User: I have an antibody Fv designed against a 2Fe-2S ferredoxin-type domain-containing protein from Gammaproteobacteria. How does the starting design sit on it?

Target: MPQLNCIDPREQAIEVTFNPGETILQATHRAGVDGILAECGGGCSCATCHVILDHTWDGTLVGPSTQELDMLSFAVDPTPHSRLACQVELSDKHDGLSLSVAKRQY

Starting design: VH: QVQLVQSGAEVKKPGSSVKVSCKASGGTFKNYYIHWVRQAPGQGLEWIGRILPLTGFTNYNQKFKGRATITADKSTSTAYMELSSLRSEDTAVYYCARDEFFSSSGFDYWGQGTLVTVSS VL: QIQLTQSPSSLSASVGDRVTITCSASSSIGYMYWYQQKPGKAPKAWIYYTSNLQSGVPSRFSGSGSGTDYTLTISSLQPEDFATYYCQQDYYTPPTFGGGTKVEIK

Computed backbone of the complex, before any changes:
Amino acid sequence: MPQLNCIDPREQAIEVTFNPGETILQATHRAGVDGILAECGGGCSCATCHVILDHTWDGTLVGPSTQELDMLSFAVDPTPHSRLACQVELSDKHDGLSLSVAKRQY
Amino acid sequence: QVQLVQSGAEVKKPGSSVKVSCKASGGTFKNYYIHWVRQAPGQGLEWIGRILPLTGFTNYNQKFKGRATITADKSTSTAYMELSSLRSEDTAVYYCARDEFFSSSGFDYWGQGTLVTVSS
Amino acid sequence: QIQLTQSPSSLSASVGDRVTITCSASSSIGYMYWYQQKPGKAPKAWIYYTSNLQSGVPSRFSGSGSGTDYTLTISSLQPEDFATYYCQQDYYTPPTFGGGTKVEIK
């Protein structure tokens, strides 16, 4: 089974299995990863599912849409590798992808 | 001040193994990839592999998969690279380098290098 | 994996010359890194994320490019700039290096 390597806001490492076709939000929510609030339920109308992705995976990812970029401007302390977990779809190429949950969502 | 200090030079026979250490200080060890890169005499840089100490996750250059083993000890802030079945073409300076994988700062600090000479 | 081709492999130049080094990627990538290495020394981080100078790098250095074509430029070569320069990508795993460009005194 493919897996994510998640680092929660308390710097705890969590391996999260995922099914190809899921978003990061769906996989991390199912695994109970702390700190991803997703107040809008994953509709890309809030910035409370903010994660930071390992930049060495950039070439395997579909970049953020204009809508995602607009929402990320409201996220706490966004970086060039910040994404909204609900907007990142996973495939077999992403086995081993590392990410950190943003320290604060508000 | 971030600093990476590597173990000393080694002379090895063909068919043996070498284990090079890389001790980190002056920063959080577990949040950085430790990469291993080698440079044969007069040649360019060749990536061997990496480890993220926080999770133990490793990647290897396919050329070295099966011969290279990269490990880390968080309690001593030390990464290790072991290369087995040594041959003369493995003679090189072996570097460790760090990389904060959540930022695009590249390999920002390098160890001083460890010369490994493989000769009969 | 991404092959990086540096050009030229070596060059001779005089103090004060403008020097341009190119790095071509086998497929489009998002950014490039550059390292300076002097004989007997470890490489030093020089330019990151295509155009940002590492701390302590003189302003006569610059980086630019996108897609497959990236450059490092020295606007007015100084004696301390004689070294080998390497490009490197980690946009795709595995990270790969260019073959290097040796800058020598004329």
């Amino acid at each position: 089974m493919p897996q994510l390597n998640c680092i929660d806001p308390r710097e705890q490492a969590i391996e999260v299995t995922f099914n190809p076709g899921e978003t990061i939000l769906q996989a991390t929510h199912r695994a109970g990863v702390d700190g991803i609030l997703a107040e809008c339920g994953g509709g890309c109308s809030c910035a409370t599912c903010h994660v930071i992705l390992d930049h060495t995976w950039d070439g395997t990812l579909v970049g953020p849409s204009t809508q995602e970029l607009d929402m990320l401007s409201f996220a706490v302390d966004p970086t060039p590798h910040s994404r909204l977990a609900c907007q990142v779809e996973l495939s077999d190429k992403h086995d081993g992808l590392s990410l950190s949950v943003a320290k604060r969502q508000y | 001040q971030v600093q990476l200090v590597q173990s000393g030079a080694e002379v090895k026979k063909p068919g043996s193994s070498v284990k090079v250490s890389c001790k980190a200080s002056g920063g959080t060890f577990k949040n950085y990839y430790i990469h291993w890169v080698r440079q044969a005499p007069g040649q360019g840089l060749e990536w061997i592999g990496r480890i993220l100490p926080l999770t133990g996750f490793t990647n290897y250059n396919q050329k070295f998969k099966g011969r290279a083993t990269i490990t880390a000890d968080k309690s001593t802030s030390t990464a290790y690279m072991e290369l087995s079945s040594l041959r003369s073409e493995d003679t090189a300076v072996y570097y460790c380098a760090r990389d904060e994988f959540f930022s695009s700062s590249g390999f920002d600090y390098w160890g001083q290098g460890t010369l490994v000479t493989v000769s009969s | 994996q991404i092959q990086l081709t540096q050009s030229p492999s070596s060059l001779s130049a005089s103090v004060g010359d403008r020097v341009t080094i190119t790095c071509s990627a086998s497929s489009s990538i998002g950014y490039m890194y550059w390292y300076q290495q002097k004989p007997g020394k470890a490489p030093k981080a020089w330019i990151y994320y295509t155009s940002n100078l590492q701390s302590g790098v003189p302003s006569r250095f610059s980086g630019s490019g996108s897609g497959t074509d990236y450059t490092l430029t020295i606007s007015s070569l100084q004696p301390e700039d004689f070294a080998t320069y390497y490009c490197q990508q980690d946009y795709y795993t595995p990270p790969t290096f260019g073959g290097g460009t040796k800058v020598e005194i004329k």

Reply: It centres on the target's mostly helical stretch from Asp54 to Gly59. Numbering is sequential along each chain; HC and LC mark the antibody's heavy and light chains, and unmarked residues are the target's. Both chains hydrogen-bond to His55 and Thr56, while HC Leu54, HC Phe101 and HC Phe102 rest on neighbouring strands. The structures and the direction of every binding change are computational predictions, unconfirmed by measurement. Each design is compared with the parent, the best one so far.

User: Do HC F57L and LC Y91F together impair binding?

Reply: No, predicted binding is left intact, and the parent stays. LC Phe91 in CDR-L3 still lies against Asp58 and Gly59 and keeps the backbone hydrogen bond to Gly59, so the tyrosine hydroxyl looks dispensable. In CDR-H2, HC Leu57 only grazes Gly96, where the phenylalanine packs.

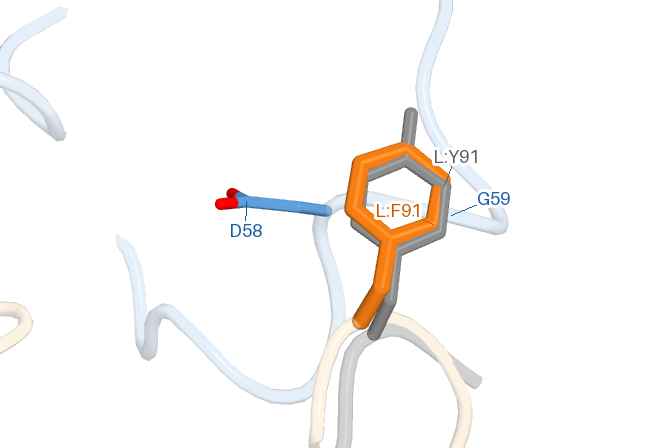
LC Y91F beside Asp58 and Gly59, with the old side chain gray, the new one orange and target residues blue. Each close-up shows one of several predicted models, with close polar atoms joined by dashes; the description keeps to bonds found in a majority of the models.

User: My colleague thinks LC Y91R binds more poorly than the parent. Is that true?

Reply: Yes, predicted binding is far weaker, and the edit is dropped. The tyrosine packs against Asp58 and Gly59, whereas the arginine design cannot be placed reliably. Since phenylalanine is tolerated, this site probably prefers a flat ring to a flexible, charged chain.

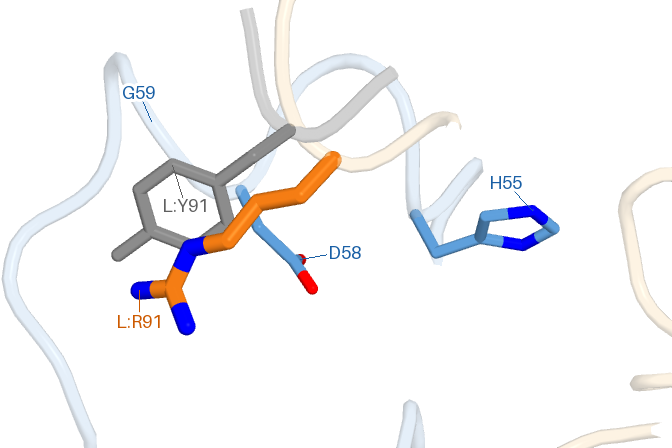
LC Y91R with His55, Asp58 and Gly59.

User: Is the LC Y31R design a stronger binder than the parent, or a weaker one?

Reply: Neither; it is predicted to bind equivalently, so the parent stands. This CDR-L1 position keeps its hydrogen bond to the His55 backbone and trades packing and a hydrogen bond with Asp58 for a salt bridge. Losses elsewhere, including the backbone bond between HC Phe101 and His55, may offset the charge pairing.

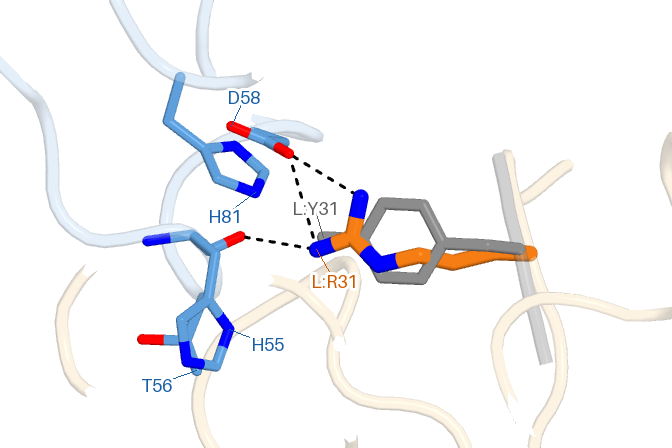
LC Y31R with His55, Thr56, Asp58 and His81.

User: Does HC N31F impair binding?

Reply: No, computed binding is about the same, and the edit is not kept. The CDR-H1 asparagine hardly reaches Glu11, while phenylalanine packs against both Ile7 and Glu11. Added contact here apparently brings little.

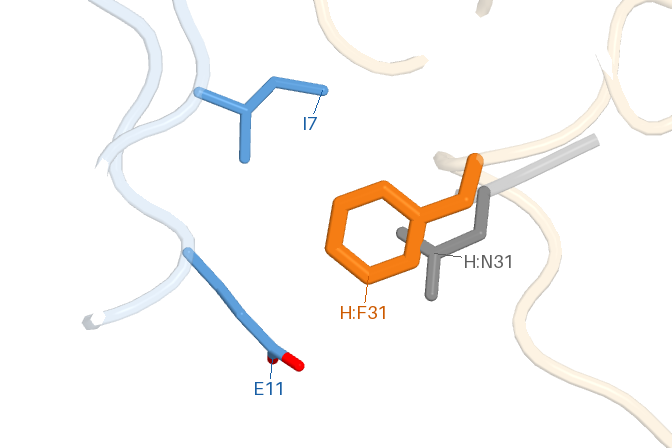
HC N31F beside Ile7 and Glu11.

User: Is my colleague correct to expect poorer binding from HC D99S?

Reply: No, predicted binding is comparable, and the parent stays. HC Asp99 in CDR-H3 hydrogen-bonds to His55, while serine makes no lasting contact. That bond may be dispensable, or a new one from LC Thr93 to Thr56 may compensate.

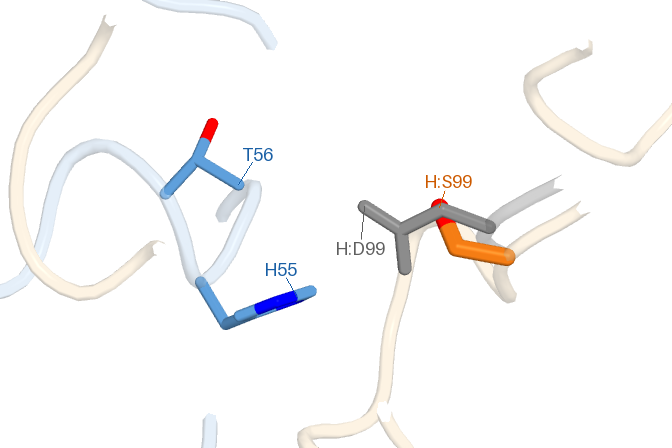
HC D99S with His55 and Thr56.

User: Which describes HC L54T better, stronger or weaker?

Reply: Weaker, by prediction, so it is dropped. HC Leu54 in CDR-H2 rests on Ile7 and Ala13, a nonpolar patch on the strands. The new design's placement is uncertain, but a shorter, more polar threonine plausibly covers that patch less well.

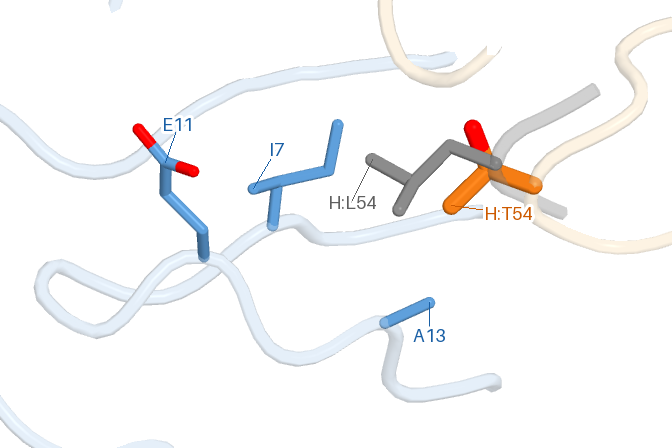
HC L54T with Ile7, Glu11 and Ala13.

User: Does HC R50S impair binding?

Reply: Yes, predicted binding is impaired, so the arginine stays. It reaches from CDR-H2 to hydrogen-bond with Thr56. Serine is probably too short to do so, though there is no dependable structure to confirm this.

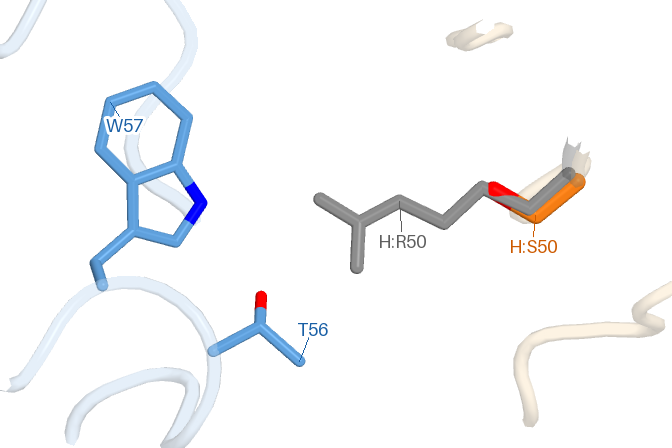
HC R50S near Thr56 and Trp57.

User: My colleague suspects LC D90Y binds more poorly. Do you agree?

Reply: Yes, it is predicted to be weaker and is set aside. LC Asp90 in CDR-L3 hydrogen-bonds to His55 and touches Thr56. The tyrosine design has no clear binding arrangement; its bulky ring may crowd this spot.

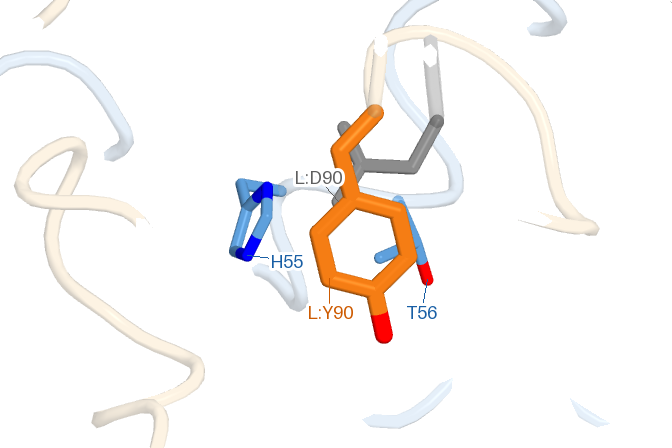
LC D90Y beside His55 and Thr56.

User: Does HC F101T with LC Y31R make a stronger binder or a weaker one?

Reply: A stronger one, by prediction, and both edits enter the new parent. HC Thr101 in CDR-H3 gives up the ring's contacts with Ile7 and Ser98 but keeps those with Asp54 and the His55 backbone. LC Arg31 again forms a salt bridge with Asp58. Nearby, HC Glu100 gains a backbone hydrogen bond to His55, and HC Phe102 reaches Ser98. Because LC Y31R alone is neutral, the gain seems to need HC F101T, alone or in combination. A smaller side chain may let the loop settle better.

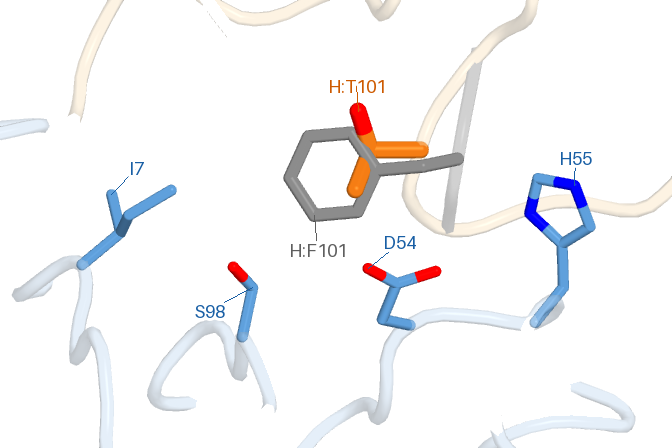
HC F101T with Ile7, Asp54, His55 and Ser98.

User: Does HC S104L impair binding of this new parent?

Reply: Yes, predicted binding falls sharply, and the edit is dropped. HC Ser104 in CDR-H3 hydrogen-bonds to His81 in a target loop. Leucine lacks the hydroxyl and needs more room; either could matter, but the design yields no trustworthy pose.

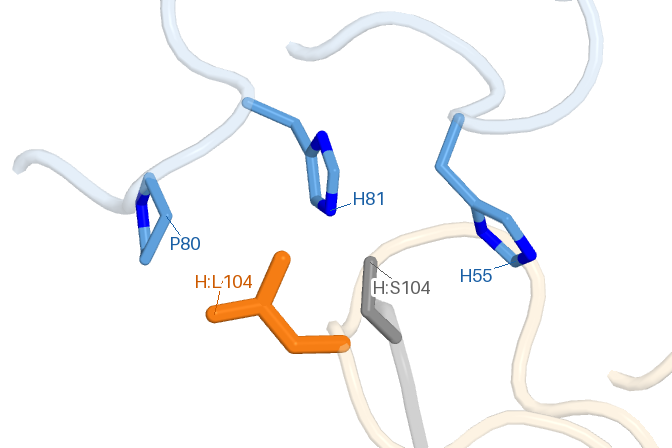
HC S104L with His55, Pro80 and His81.

User: Is it true, as my colleague thinks, that HC F57Y with HC F102T binds more poorly?

Reply: Yes, far more poorly in the prediction, so neither is kept. HC Phe102 in CDR-H3 spreads across Ile7, Ile52 to Asp54, and Ser98 to Ser100, whereas threonine retains only Ile52. HC Tyr57 keeps the contact with Gly96 but loses Trp57. Losing the broad CDR-H3 packing is the likelier cause, though this design cannot separate the edits.

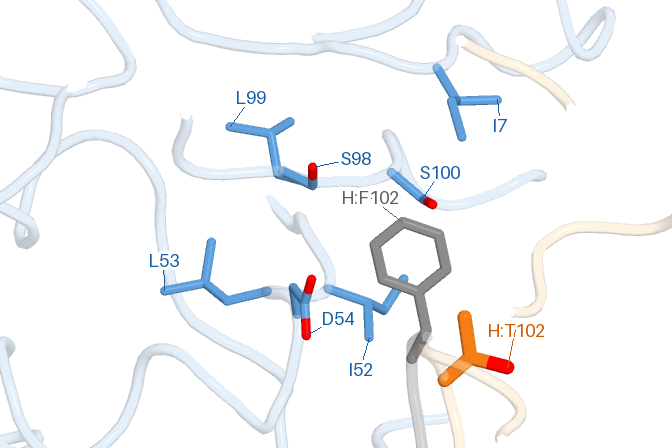
HC F102T with Ile7, Ile52 to Asp54, and Ser98 to Ser100.

User: Is the design with HC F57S and HC T101V stronger or weaker?

Reply: Neither; modelled binding is equivalent, and the parent stays. HC Ser57 loses the ring's packing against Trp57 and Gly96 and just brushes Asn5. HC Val101 preserves the Asp54 contact and backbone bonding to His55, suggesting that the threonine hydroxyl is not essential.

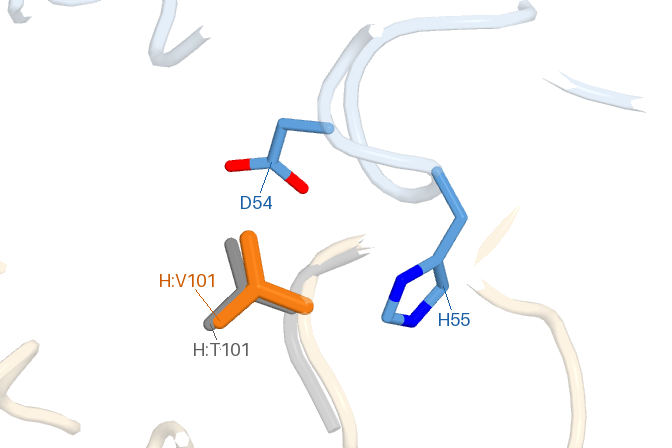
HC T101V beside Asp54 and His55.

User: Does HC F107L impair binding?

Reply: No, it improves predicted binding and is carried forward. Neither side chain at this CDR-H3 position makes stable contact with the target. Elsewhere, HC Asp99 gains packing against His55 and HC Phe102 loses Ser98. These contacts do not explain the gain, which may come indirectly through loop shape.

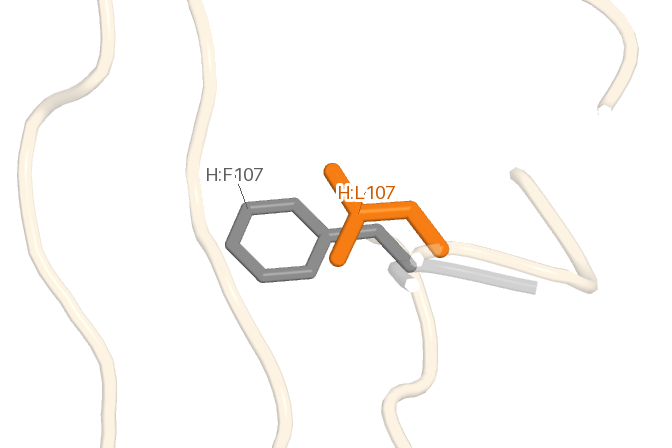
HC F107L, with no target residue close enough to be drawn.

User: My colleague expects HC F57K to bind more poorly than that parent. Does it?

Reply: No, it is predicted to bind more strongly and becomes the parent. The phenylalanine packs against Trp57, which lysine only skims. Elsewhere, HC Thr28 gains a hydrogen bond to Glu11, HC Ser103 gains a backbone bond to His81, and HC Phe102 regains Ser98, while HC Leu54 loses Ala13. The benefit may lie in these adjustments, since the lysine's own contacts do not account for it.

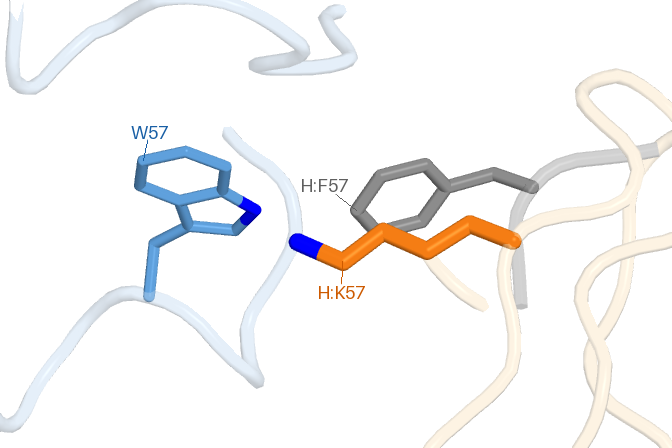
HC F57K beside Trp57.

User: Which better describes LC D90L, stronger or weaker?

Reply: Neither; predicted binding is equivalent, and the aspartate stays. Leucine replaces the hydrogen bond to His55 with a glancing contact, and HC Ser104 loses its bond to His81. This suggests that tyrosine's trouble at LC 90 is size or shape, and that HC S104L may also suffer from bulk.

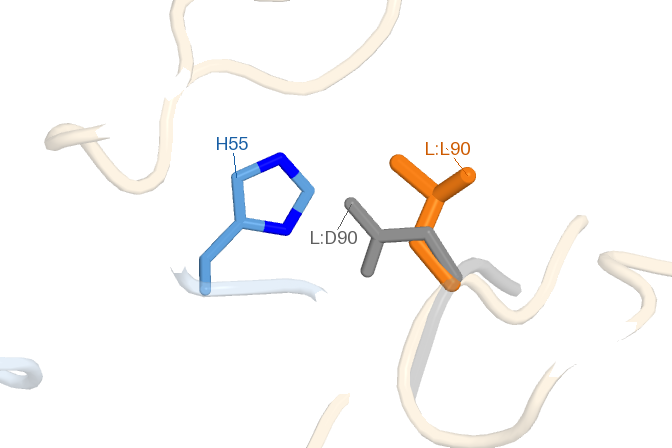
LC D90L beside His55.

User: Does HC F102Q impair binding?

Reply: Yes, computed binding is greatly impaired, and the edit is dropped. Glutamine touches Ile52 and hydrogen-bonds to Ser100 but loses the rest of the ring's broad footprint. As the threonine design also suggests, a polar side chain seems a poor substitute for a large hydrophobic face on these strands.

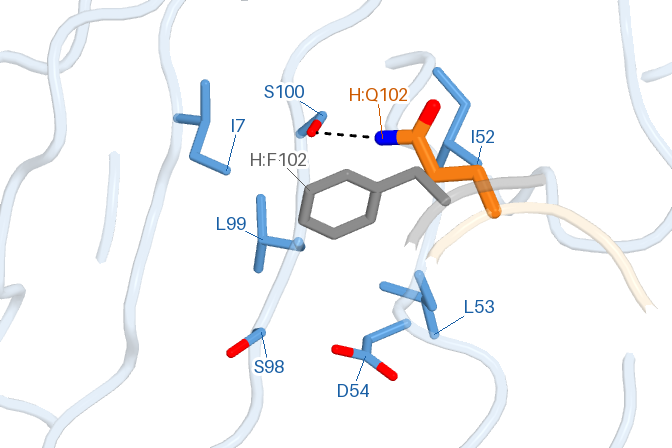
HC F102Q with Ile7, Ile52 to Asp54, and Ser98 to Ser100.

User: Does HC Y33S bind more poorly, as my colleague believes?

Reply: Yes, it is predicted to be far weaker and is not kept. HC Tyr33 in CDR-H1 packs against and hydrogen-bonds to both Asp54 and Thr56. Serine holds neither, and the antibody shifts on the target, so the ring probably helps anchor it.

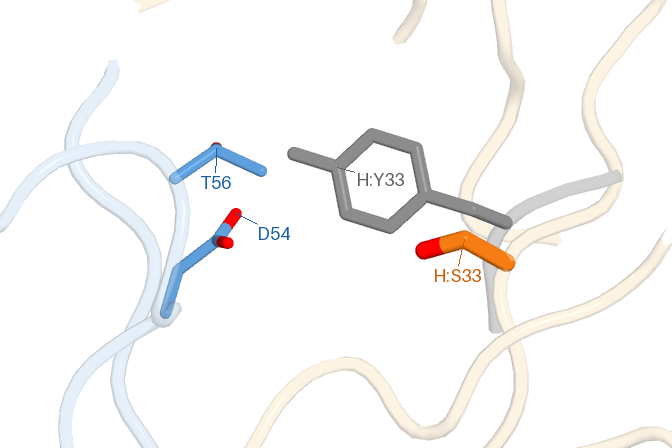
HC Y33S with Asp54 and Thr56.

User: Is HC Y33H a stronger binder than the parent, or a weaker one?

Reply: Neither; it is expected to bind equivalently, and the parent stays. Histidine keeps the hydrogen bond to Asp54 and the packing against Thr56. A polar ring evidently supplies enough of the reach that serine lacks.

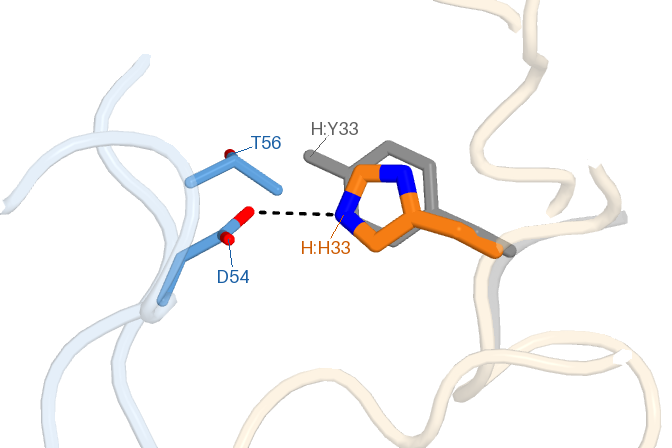
HC Y33H with Asp54 and Thr56.

User: Which design is best overall?

Reply: The one carrying HC F57K, HC F101T, HC F107L and LC Y31R. It is predicted to bind far better than the starting design, with a confidently modelled interface.

Final design: VH: QVQLVQSGAEVKKPGSSVKVSCKASGGTFKNYYIHWVRQAPGQGLEWIGRILPLTGKTNYNQKFKGRATITADKSTSTAYMELSSLRSEDTAVYYCARDETFSSSGLDYWGQGTLVTVSS VL: QIQLTQSPSSLSASVGDRVTITCSASSSIGRMYWYQQKPGKAPKAWIYYTSNLQSGVPSRFSGSGSGTDYTLTISSLQPEDFATYYCQQDYYTPPTFGGGTKVEIK

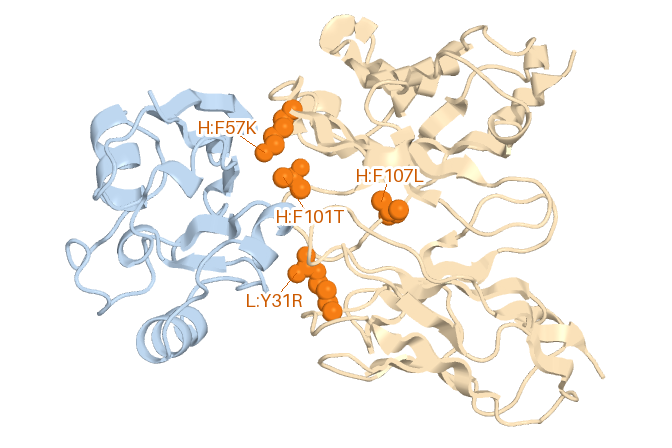
The whole final complex, with the target pale blue, the antibody pale orange and side chains that differ from the start as orange spheres.

User: What does this target want from a binder?

Reply: The predictions favor three rings: a hydrophobic one at HC 102 across the strands, a hydrogen-bonding one at HC 33 against Asp54 and Thr56, and tyrosine or phenylalanine at LC 91 over Asp58 and Gly59. Around them, they favor nonpolar HC Leu54 on Ile7, long HC Arg50 at Thr56 and small HC Ser104 beside His81. A compact residue at HC 101, bonded through its backbone to His55, does well together with LC Arg31 facing Asp58. Lysine at HC 57 and leucine at HC 107 are preferred to phenylalanine, probably for indirect reasons.

They argue against replacing the three rings with small polar or flexible side chains, shortening HC Arg50 or HC Leu54, adding bulk at HC 104, or placing tyrosine at LC 90.